# Editing a minibinder against an Elysia CS domain-containing protein

The target is a CS domain-containing protein from Elysia.

Target sequence: MAEDARTPTAVVKEVDDNVVSVRLIVEGIQPVMFGDKTRAKNGTVDMKLEPSCLSMVAKVEKPKGHFIVYKYSVKQFPADVDVQLSTWKVKKDVISIKLRKAVAKSWVSLLTGGLEQAEPSSGSEDEEPKIKKENEEIKKEEDPQPVSN

Starting binder sequence: QNVKYLLSPEQYEELMGYWYEFLDYIEDDEIYMYEEFFEMFLDDLKEEISGELYKLAKLFFREVFKEFLRNQ

Backbone model:
Amino acid sequence: MAEDARTPTAVVKEVDDNVVSVRLIVEGIQPVMFGDKTRAKNGTVDMKLEPSCLSMVAKVEKPKGHFIVYKYSVKQFPADVDVQLSTWKVKKDVISIKLRKAVAKSWVSLLTGGLEQAEPSSGSEDEEPKIKKENEEIKKEEDPQPVSN
Amino acid sequence: QNVKYLLSPEQYEELMGYWYEFLDYIEDDEIYMYEEFFEMFLDDLKEEISGELYKLAKLFFREVFKEFLRNQ
């Protein structure tokens, strides 16, 4: 049911104009080397990818037999991705996602602070508005101020 | 690579198929992770092939992996 959920650390990196890599640190998750690479030996991964957003829930069995739930959600990508060409797989302690951009264009200027997550929060989120305010010295073509949609 | 000659052509082709899946799986990883992933590969392989073939495959792949690392 409603369980304690952890937000995995996400390492987001633009690979090139076509691909953004998202690596989710999910400690304890173990891969299946052959066959369906989206499966874990010791848990389940529910990945819902849409052109503009992403929702992932992983349940990972720990050595003592209990499960830890990890949730990662992206509210909105900087631009649409191609769901059919995007892939993901389970690796040791990591869920690796390759987002294929629908339009080949750099997201580097749009990835300020990583991907915009929905919901989860820990640590610095206590001051999330302040962090966004710091980008006021950036080019404000879209202006993140009150007029942001 | 002495074990290679103990494999039938069919066995060799089957085993190399698994090896290519392993290489694809580690494609984006750094070398320091390869040894751990290789042991996981052998563990999974044990469940994919007969125990008899696995005994040969284990020796074979340890040599293949050693050579692979040397060429990195």

Every structure and binding effect described here is a computational prediction, not a measurement.

## Round 1: Y25R, I26E, D28E, E48Y

Q: Binder Tyr25 lies against target Pro31, Met33, Lys37 and Lys91, hydrogen-bonding to Val90 and Lys91. Binder Ile26 grazes Lys91, Asp28 pairs with Lys98, and Glu48 touches Phe34. What follows from changing all four?

A: The variant badly underperforms the starting design in silico and is dropped. No reliable bound arrangement emerges, so no single edit can be blamed.

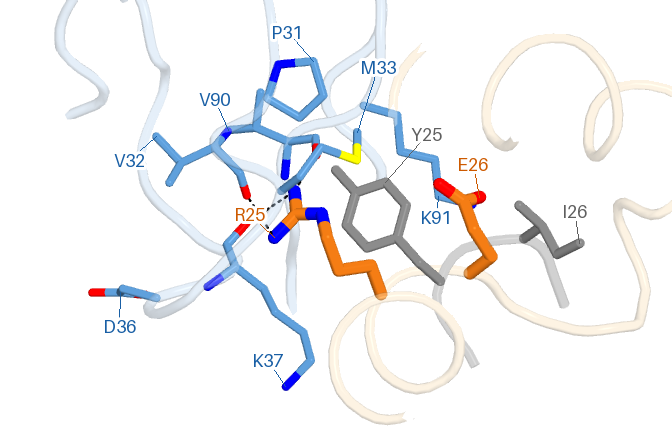
Y25R and I26E near target Met33, Lys37 and Lys91, with old side chains gray, new ones orange and target residues blue. The close-ups each come from a single predicted structure, whose polar contacts are dashed; some don't hold up in repeat predictions, and the text doesn't count them.

## Round 2: L45P

Q: Leu45, in the binder's second helix, rests on target Phe34. How does proline fare here?

A: It is predicted to bind far worse, with no credible docking, so leucine stays. Proline lacks a backbone amide hydrogen and probably distorts the helix facing Phe34.

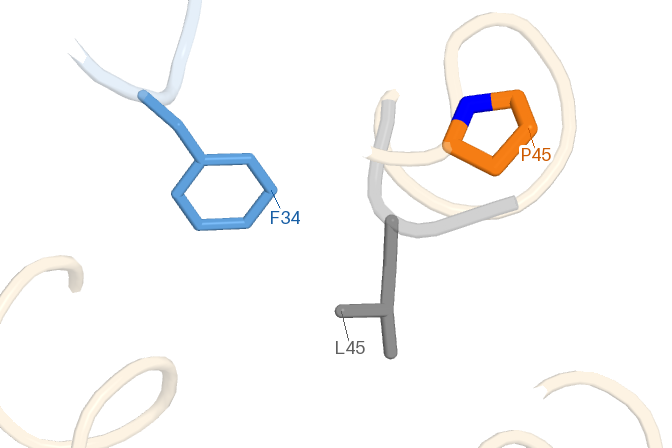
L45P beside target Phe34, overlaid on the earlier pose.

## Round 3: F37W, M40Y, F41I, D44I

Q: Along that helix, Phe37 touches target Lys92, Met40 touches Pro31 and Lys92, and Phe41 meets Phe34. Binder Asp44 contacts Phe34, hydrogen-bonds to the target's Met33 backbone and pairs with Lys41. What if all four change?

A: Predicted binding is far worse, and the set is discarded. The complex is too uncertain to interpret, though Ile44 cannot supply aspartate's polar bonds.

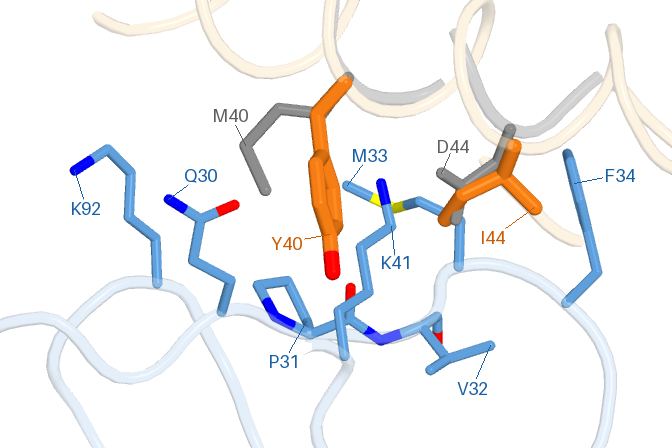
D44I and M40Y near target Pro31, Met33 and Lys41, overlaid on the earlier pose.

## Round 4: E36M

Q: Binder Glu36 leans on target Lys92 and forms a salt bridge with it. Does its charge matter?

A: Methionine performs about the same in silico and is not adopted. It still touches Lys92, while salt bridges rearrange around the binder's loop. This charge pair appears dispensable.

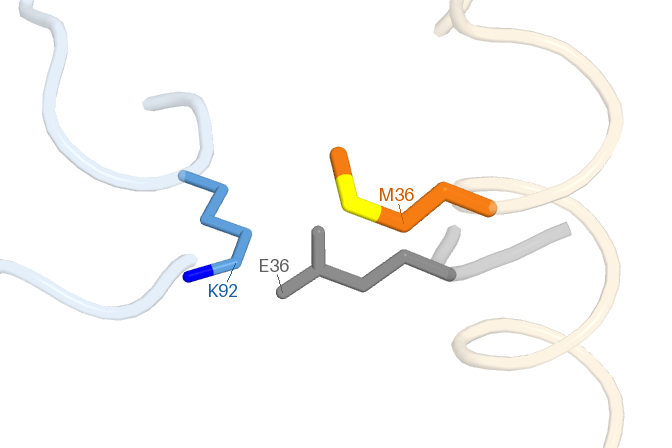
E36M beside target Lys92.

## Round 5: Y18M, E21W, D24W, Y25W

Q: In the binder's first helix, Tyr18 and Glu21 touch target Phe34, Glu21 pairs with Lys37, Asp24 brushes Lys89, and Tyr25 spans Pro31, Met33, Lys37 and Lys91. What do a methionine and three tryptophans do?

A: They underperform in silico and are left behind. Met18 and Trp21 still reach Phe34, Trp24 meets Lys37, and Trp25 keeps much of tyrosine's footprint. However, the binder shifts and position 21 loses its salt bridge. The combined bulk may fit poorly.

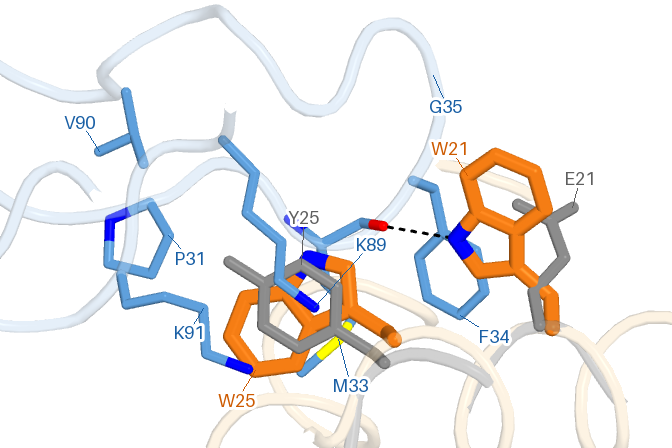
Y25W and E21W near target Met33, Phe34 and Lys91, with the old binder overlaid on the new pose.

## Round 6: L59I

Q: Leu59, in the binder's third helix, makes no lasting target contact. What does its isomer change?

A: Predicted binding is essentially unchanged, so leucine remains. Ile59 also stays off the target, as expected for a conservative swap away from the interface.

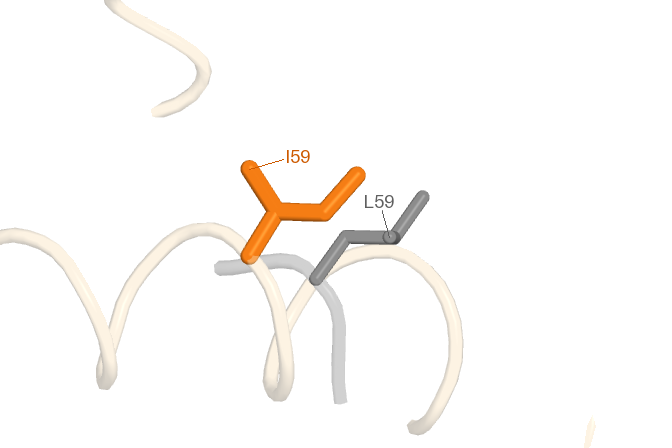
L59I, with no target residue close enough to draw.

## Round 7: F37Y

Q: Binder Phe37 sits against target Lys92. What comes of adding a hydroxyl?

A: This variant outperforms the start in silico and becomes the working design. Tyr37 now rests on target Lys91, as does binder Glu30. Binder Glu27 gains a salt bridge to Lys98, while Asp29 loses its own to Lys91. A ring with a polar tip plausibly suits lysines, whose greasy stems end in a charge.

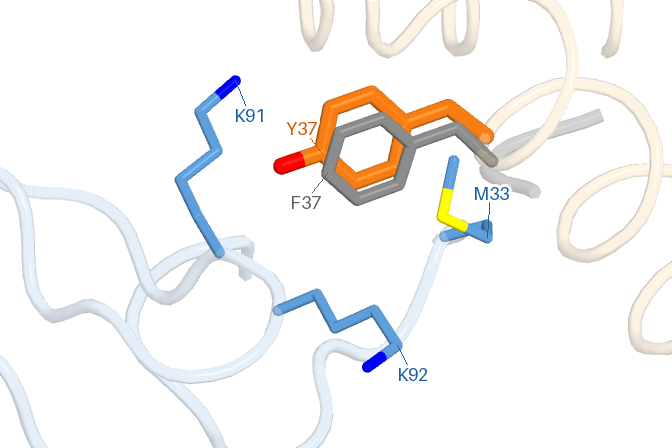
F37Y near target Met33, Lys91 and Lys92.

## Round 8: E21Q, Y25R, E36D, S50P

Q: Binder Glu21 contacts target Phe34, Gly35 and Lys37, while Tyr25 covers Pro31, Met33, Lys37 and Lys91. Binder Glu36 pairs with Lys92, and Ser50 sits in a loop off the target. How do these four edits fare?

A: Together they are predicted to bind better, and all enter the working design. Arg25 hydrogen-bonds to the target backbone at Val32 and Gly35 while lying along Met33 and Lys37. Gln21 keeps Phe34, Asp36 touches Lys92, and Pro50 makes no steady contact. Binder Asp24 takes over the Lys37 salt bridge, and Tyr37 now meets target Met33 and Lys92.

Arginine suits exposed backbone carbonyls, but the gain belongs to the set. Y25R also appeared in round 1, so context evidently matters.

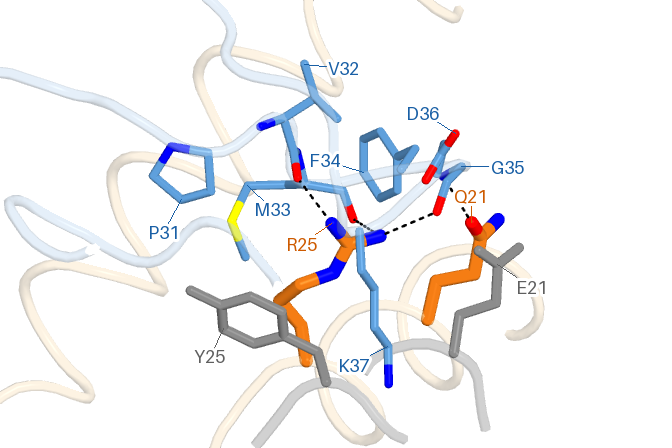
Y25R and E21Q near target Val32, Phe34, Gly35 and Lys37.

## Round 9: R25I, M33Q, M40I, D43F

Q: Binder Arg25 bonds to target Val32 and Gly35. The binder's own Met33 and Met40 both touch Lys92, with Met40 also covering target Pro31 and Met33. Binder Asp43 skims Lys41. What happens when all four are replaced?

A: The variant underperforms by a wide margin in silico and is set aside. Ile25 keeps the packing but loses both hydrogen bonds. Ile40 loses Lys92, Gln33 scarcely reaches it, and Phe43 only skims Lys41. Several losses may add up.

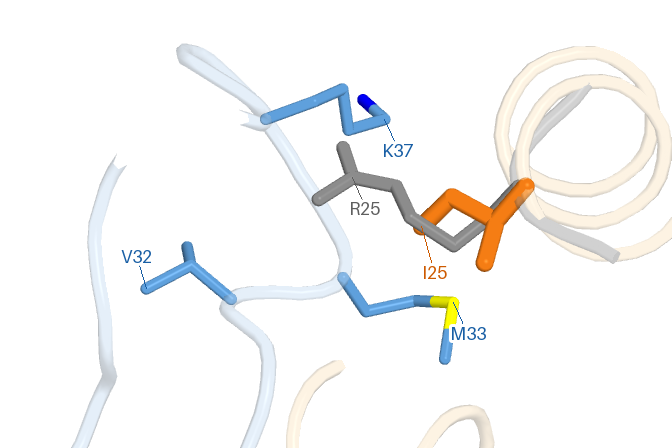
R25I near target Val32, Met33 and Lys37, with the old binder overlaid on the new pose.

## Round 10: E30W

Q: Glu30, in the binder's loop, forms a salt bridge with target Lys91. What does tryptophan do here?

A: It makes no real difference in silico and is not kept. Trp30 finds no stable target contact, suggesting that this bridge contributes little.

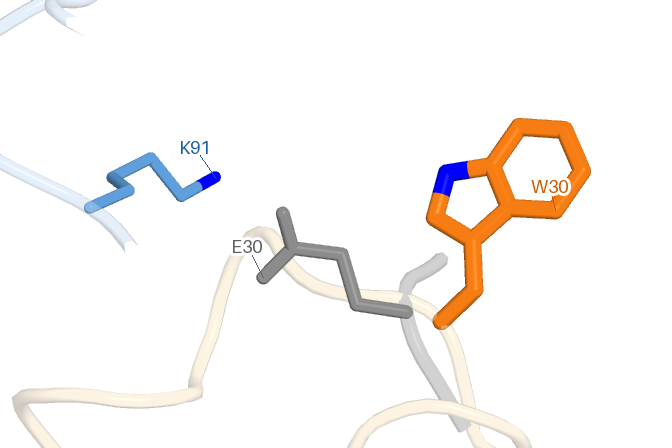
E30W near target Lys91.

## Round 11: D29E

Q: Next door, binder Asp29 now has no persistent target contact. Does one more methylene matter?

A: Glutamate is predicted to bind better and joins the working design. Glu29 lies against target Lys91 and forms a salt bridge with it. The extra length probably brings the charge within comfortable reach.

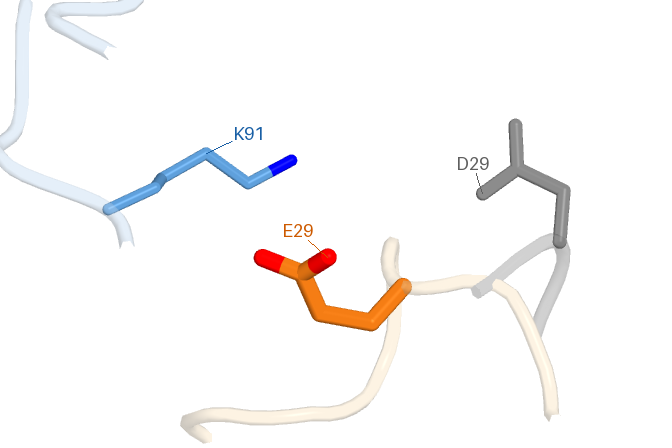
D29E beside target Lys91, with the old binder overlaid on the new pose.

## Round 12: Y18H, R25D, F41A, L45F

Q: Binder Tyr18, Phe41 and Leu45 surround target Phe34. Binder Arg25 bonds to Val32 and Gly35 but sits near the like charge of Lys37. What results from these four swaps?

A: Predicted binding is much worse, no dependable complex forms, and the edits are dropped. Aspartate would remove the like charge but cannot donate arginine's hydrogen bonds, and the Phe34 pocket is remodelled too. Either change could contribute.

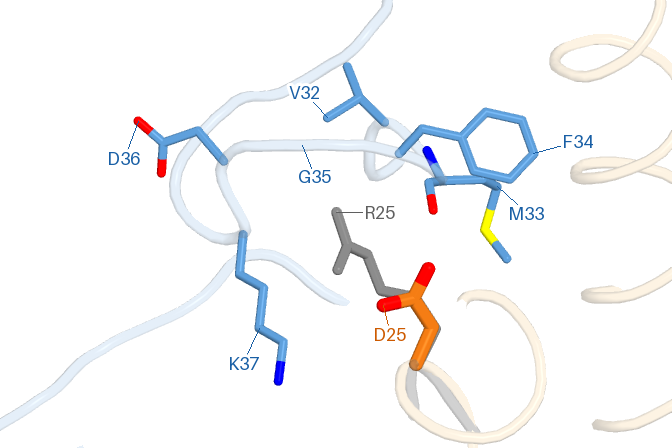
R25D near target Val32, Gly35 and Lys37, overlaid on the earlier pose.

## Round 13: M40N

Q: Binder Met40 spans target Pro31, Met33 and Lys92. How does a small polar residue compare?

A: Asparagine underperforms in silico, so methionine stays. Asn40 touches only target Met33, and is probably too short and polar to cover the patch.

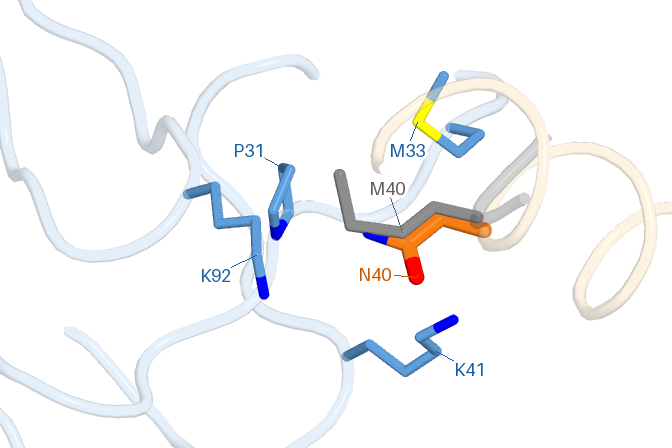
M40N near target Pro31, Met33 and Lys92.

## Round 14: M40W

Q: What about replacing the same Met40, with those same contacts, by a large aromatic?

A: Tryptophan is predicted to bind far worse and is also discarded. It keeps target Pro31 and Met33 but misses Lys92. Binder Met33 loses Lys92 too, and Asp28 and Glu29 lose their bridges to Lys91. The site seems to need methionine's flexible reach more than bulk.

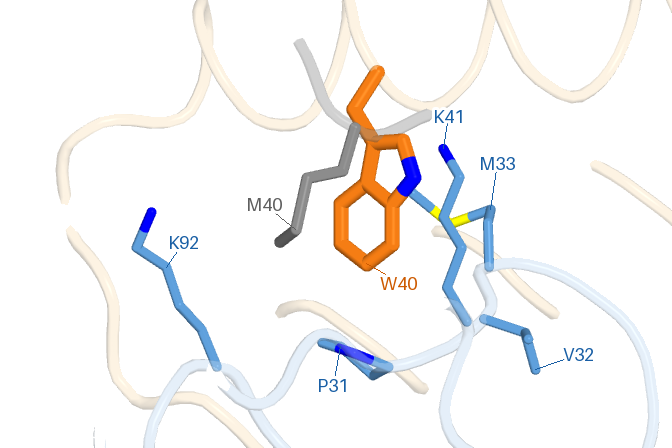
M40W near target Pro31, Met33 and Lys92.

## Round 15: Y18W, Q21N, E29I, D43Y

Q: Binder Tyr18 and Gln21 touch target Phe34, Glu29 pairs with Lys91, and Asp43 just reaches Lys41. What does this combination do?

A: It underperforms the working design in silico and goes no further. Trp18 and Asn21 still meet Phe34, and Tyr43 settles on Lys41 as Asp44 stops packing there. Ile29 touches Lys91 without a salt bridge, a plausible cost given round 11, though not isolated here.

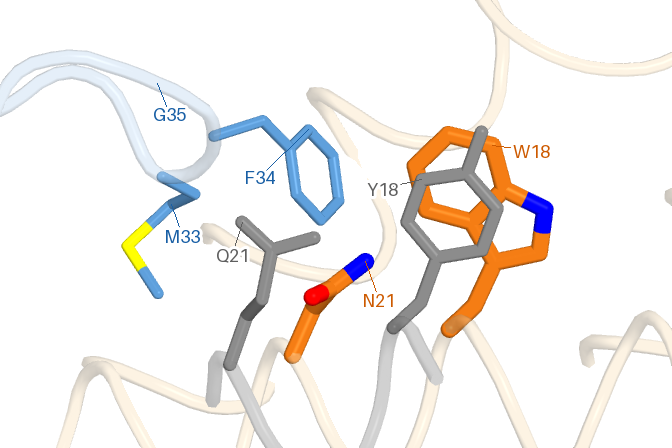
Q21N and Y18W near target Met33, Phe34 and Gly35.

## Round 16: D44Q

Q: Binder Asp44 hydrogen-bonds to the target's Met33 backbone, touches Phe34 and pairs with Lys41. How does a neutral amide compare?

A: The two are about level in silico, and aspartate is retained. Gln44 bonds to the backbone of both Pro31 and Met33, while binder Glu47 picks up the Lys41 salt bridge. These gains may offset the lost charge.

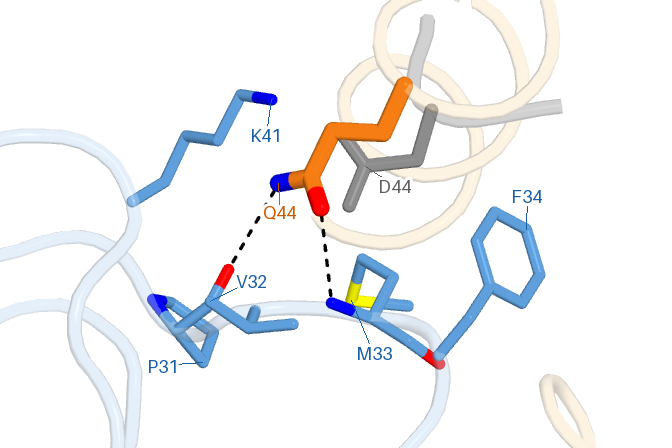
D44Q near target Pro31, Met33, Phe34 and Lys41.

## Round 17: Y37W

Q: Binder Tyr37 rests on target Met33 and Lys92 and hydrogen-bonds to the Lys92 backbone. What does a larger ring do?

A: It is predicted to bind worse, so tyrosine stays. Trp37 contacts target Pro31, Met33 and Lys91 but gives up Lys92. Binder Arg25 trades its Gly35 bond for one to Val90, and Met40 loses target Met33. The larger ring may crowd its neighbours.

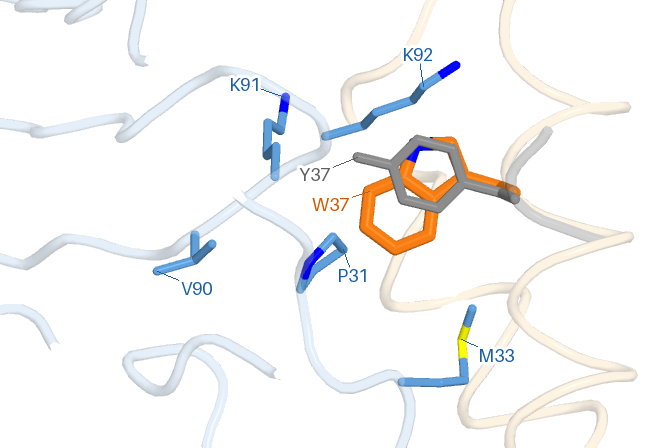
Y37W near target Pro31, Met33, Lys91 and Lys92.

## The final design

The best design is the working design from round 11, carrying E21Q, Y25R, D29E, E36D, F37Y and S50P. It far outperforms the start in silico, with a confidently predicted interface.

Final sequence: QNVKYLLSPEQYEELMGYWYQFLDRIEDEEIYMYEDYFEMFLDDLKEEIPGELYKLAKLFFREVFKEFLRNQ

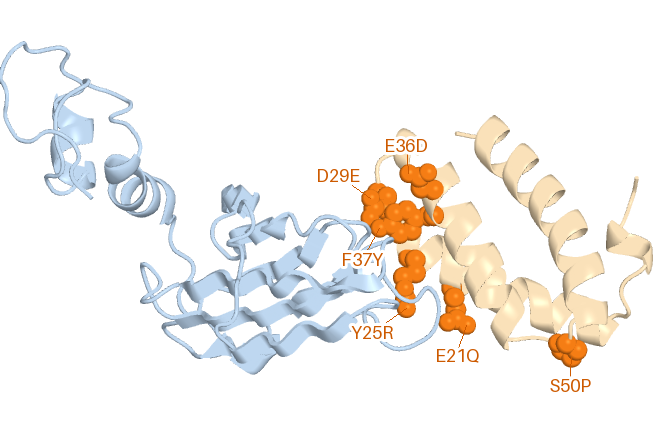
The final complex, with the target pale blue, the binder pale orange and side chains that differ from the start as orange spheres.

## What this target wants

The predictions favor a binder that wraps the target's loop from Pro31 to Lys37. Binder Tyr18, Gln21, Phe41, Leu45 and Glu48 enclose target Phe34, while Phe22, Tyr37 and Met40 cover target Met33. Position 40 does best with flexible methionine, and position 37 with tyrosine rather than phenylalanine or tryptophan.

They also favor hydrogen bonds to that loop's backbone, supplied by Arg25 in its final context and by aspartate or glutamine at position 44. Binder acids meet the surrounding lysines: Asp24 pairs with Lys37, Asp28 with Lys89 and Lys91, and Glu29 with Lys91. Reach seems to matter at position 29, whereas the charges at 30 and 36 appear optional.

The predictions disfavor proline at helical position 45, asparagine or tryptophan at 40, and wholesale replacement of the residues around target Phe34.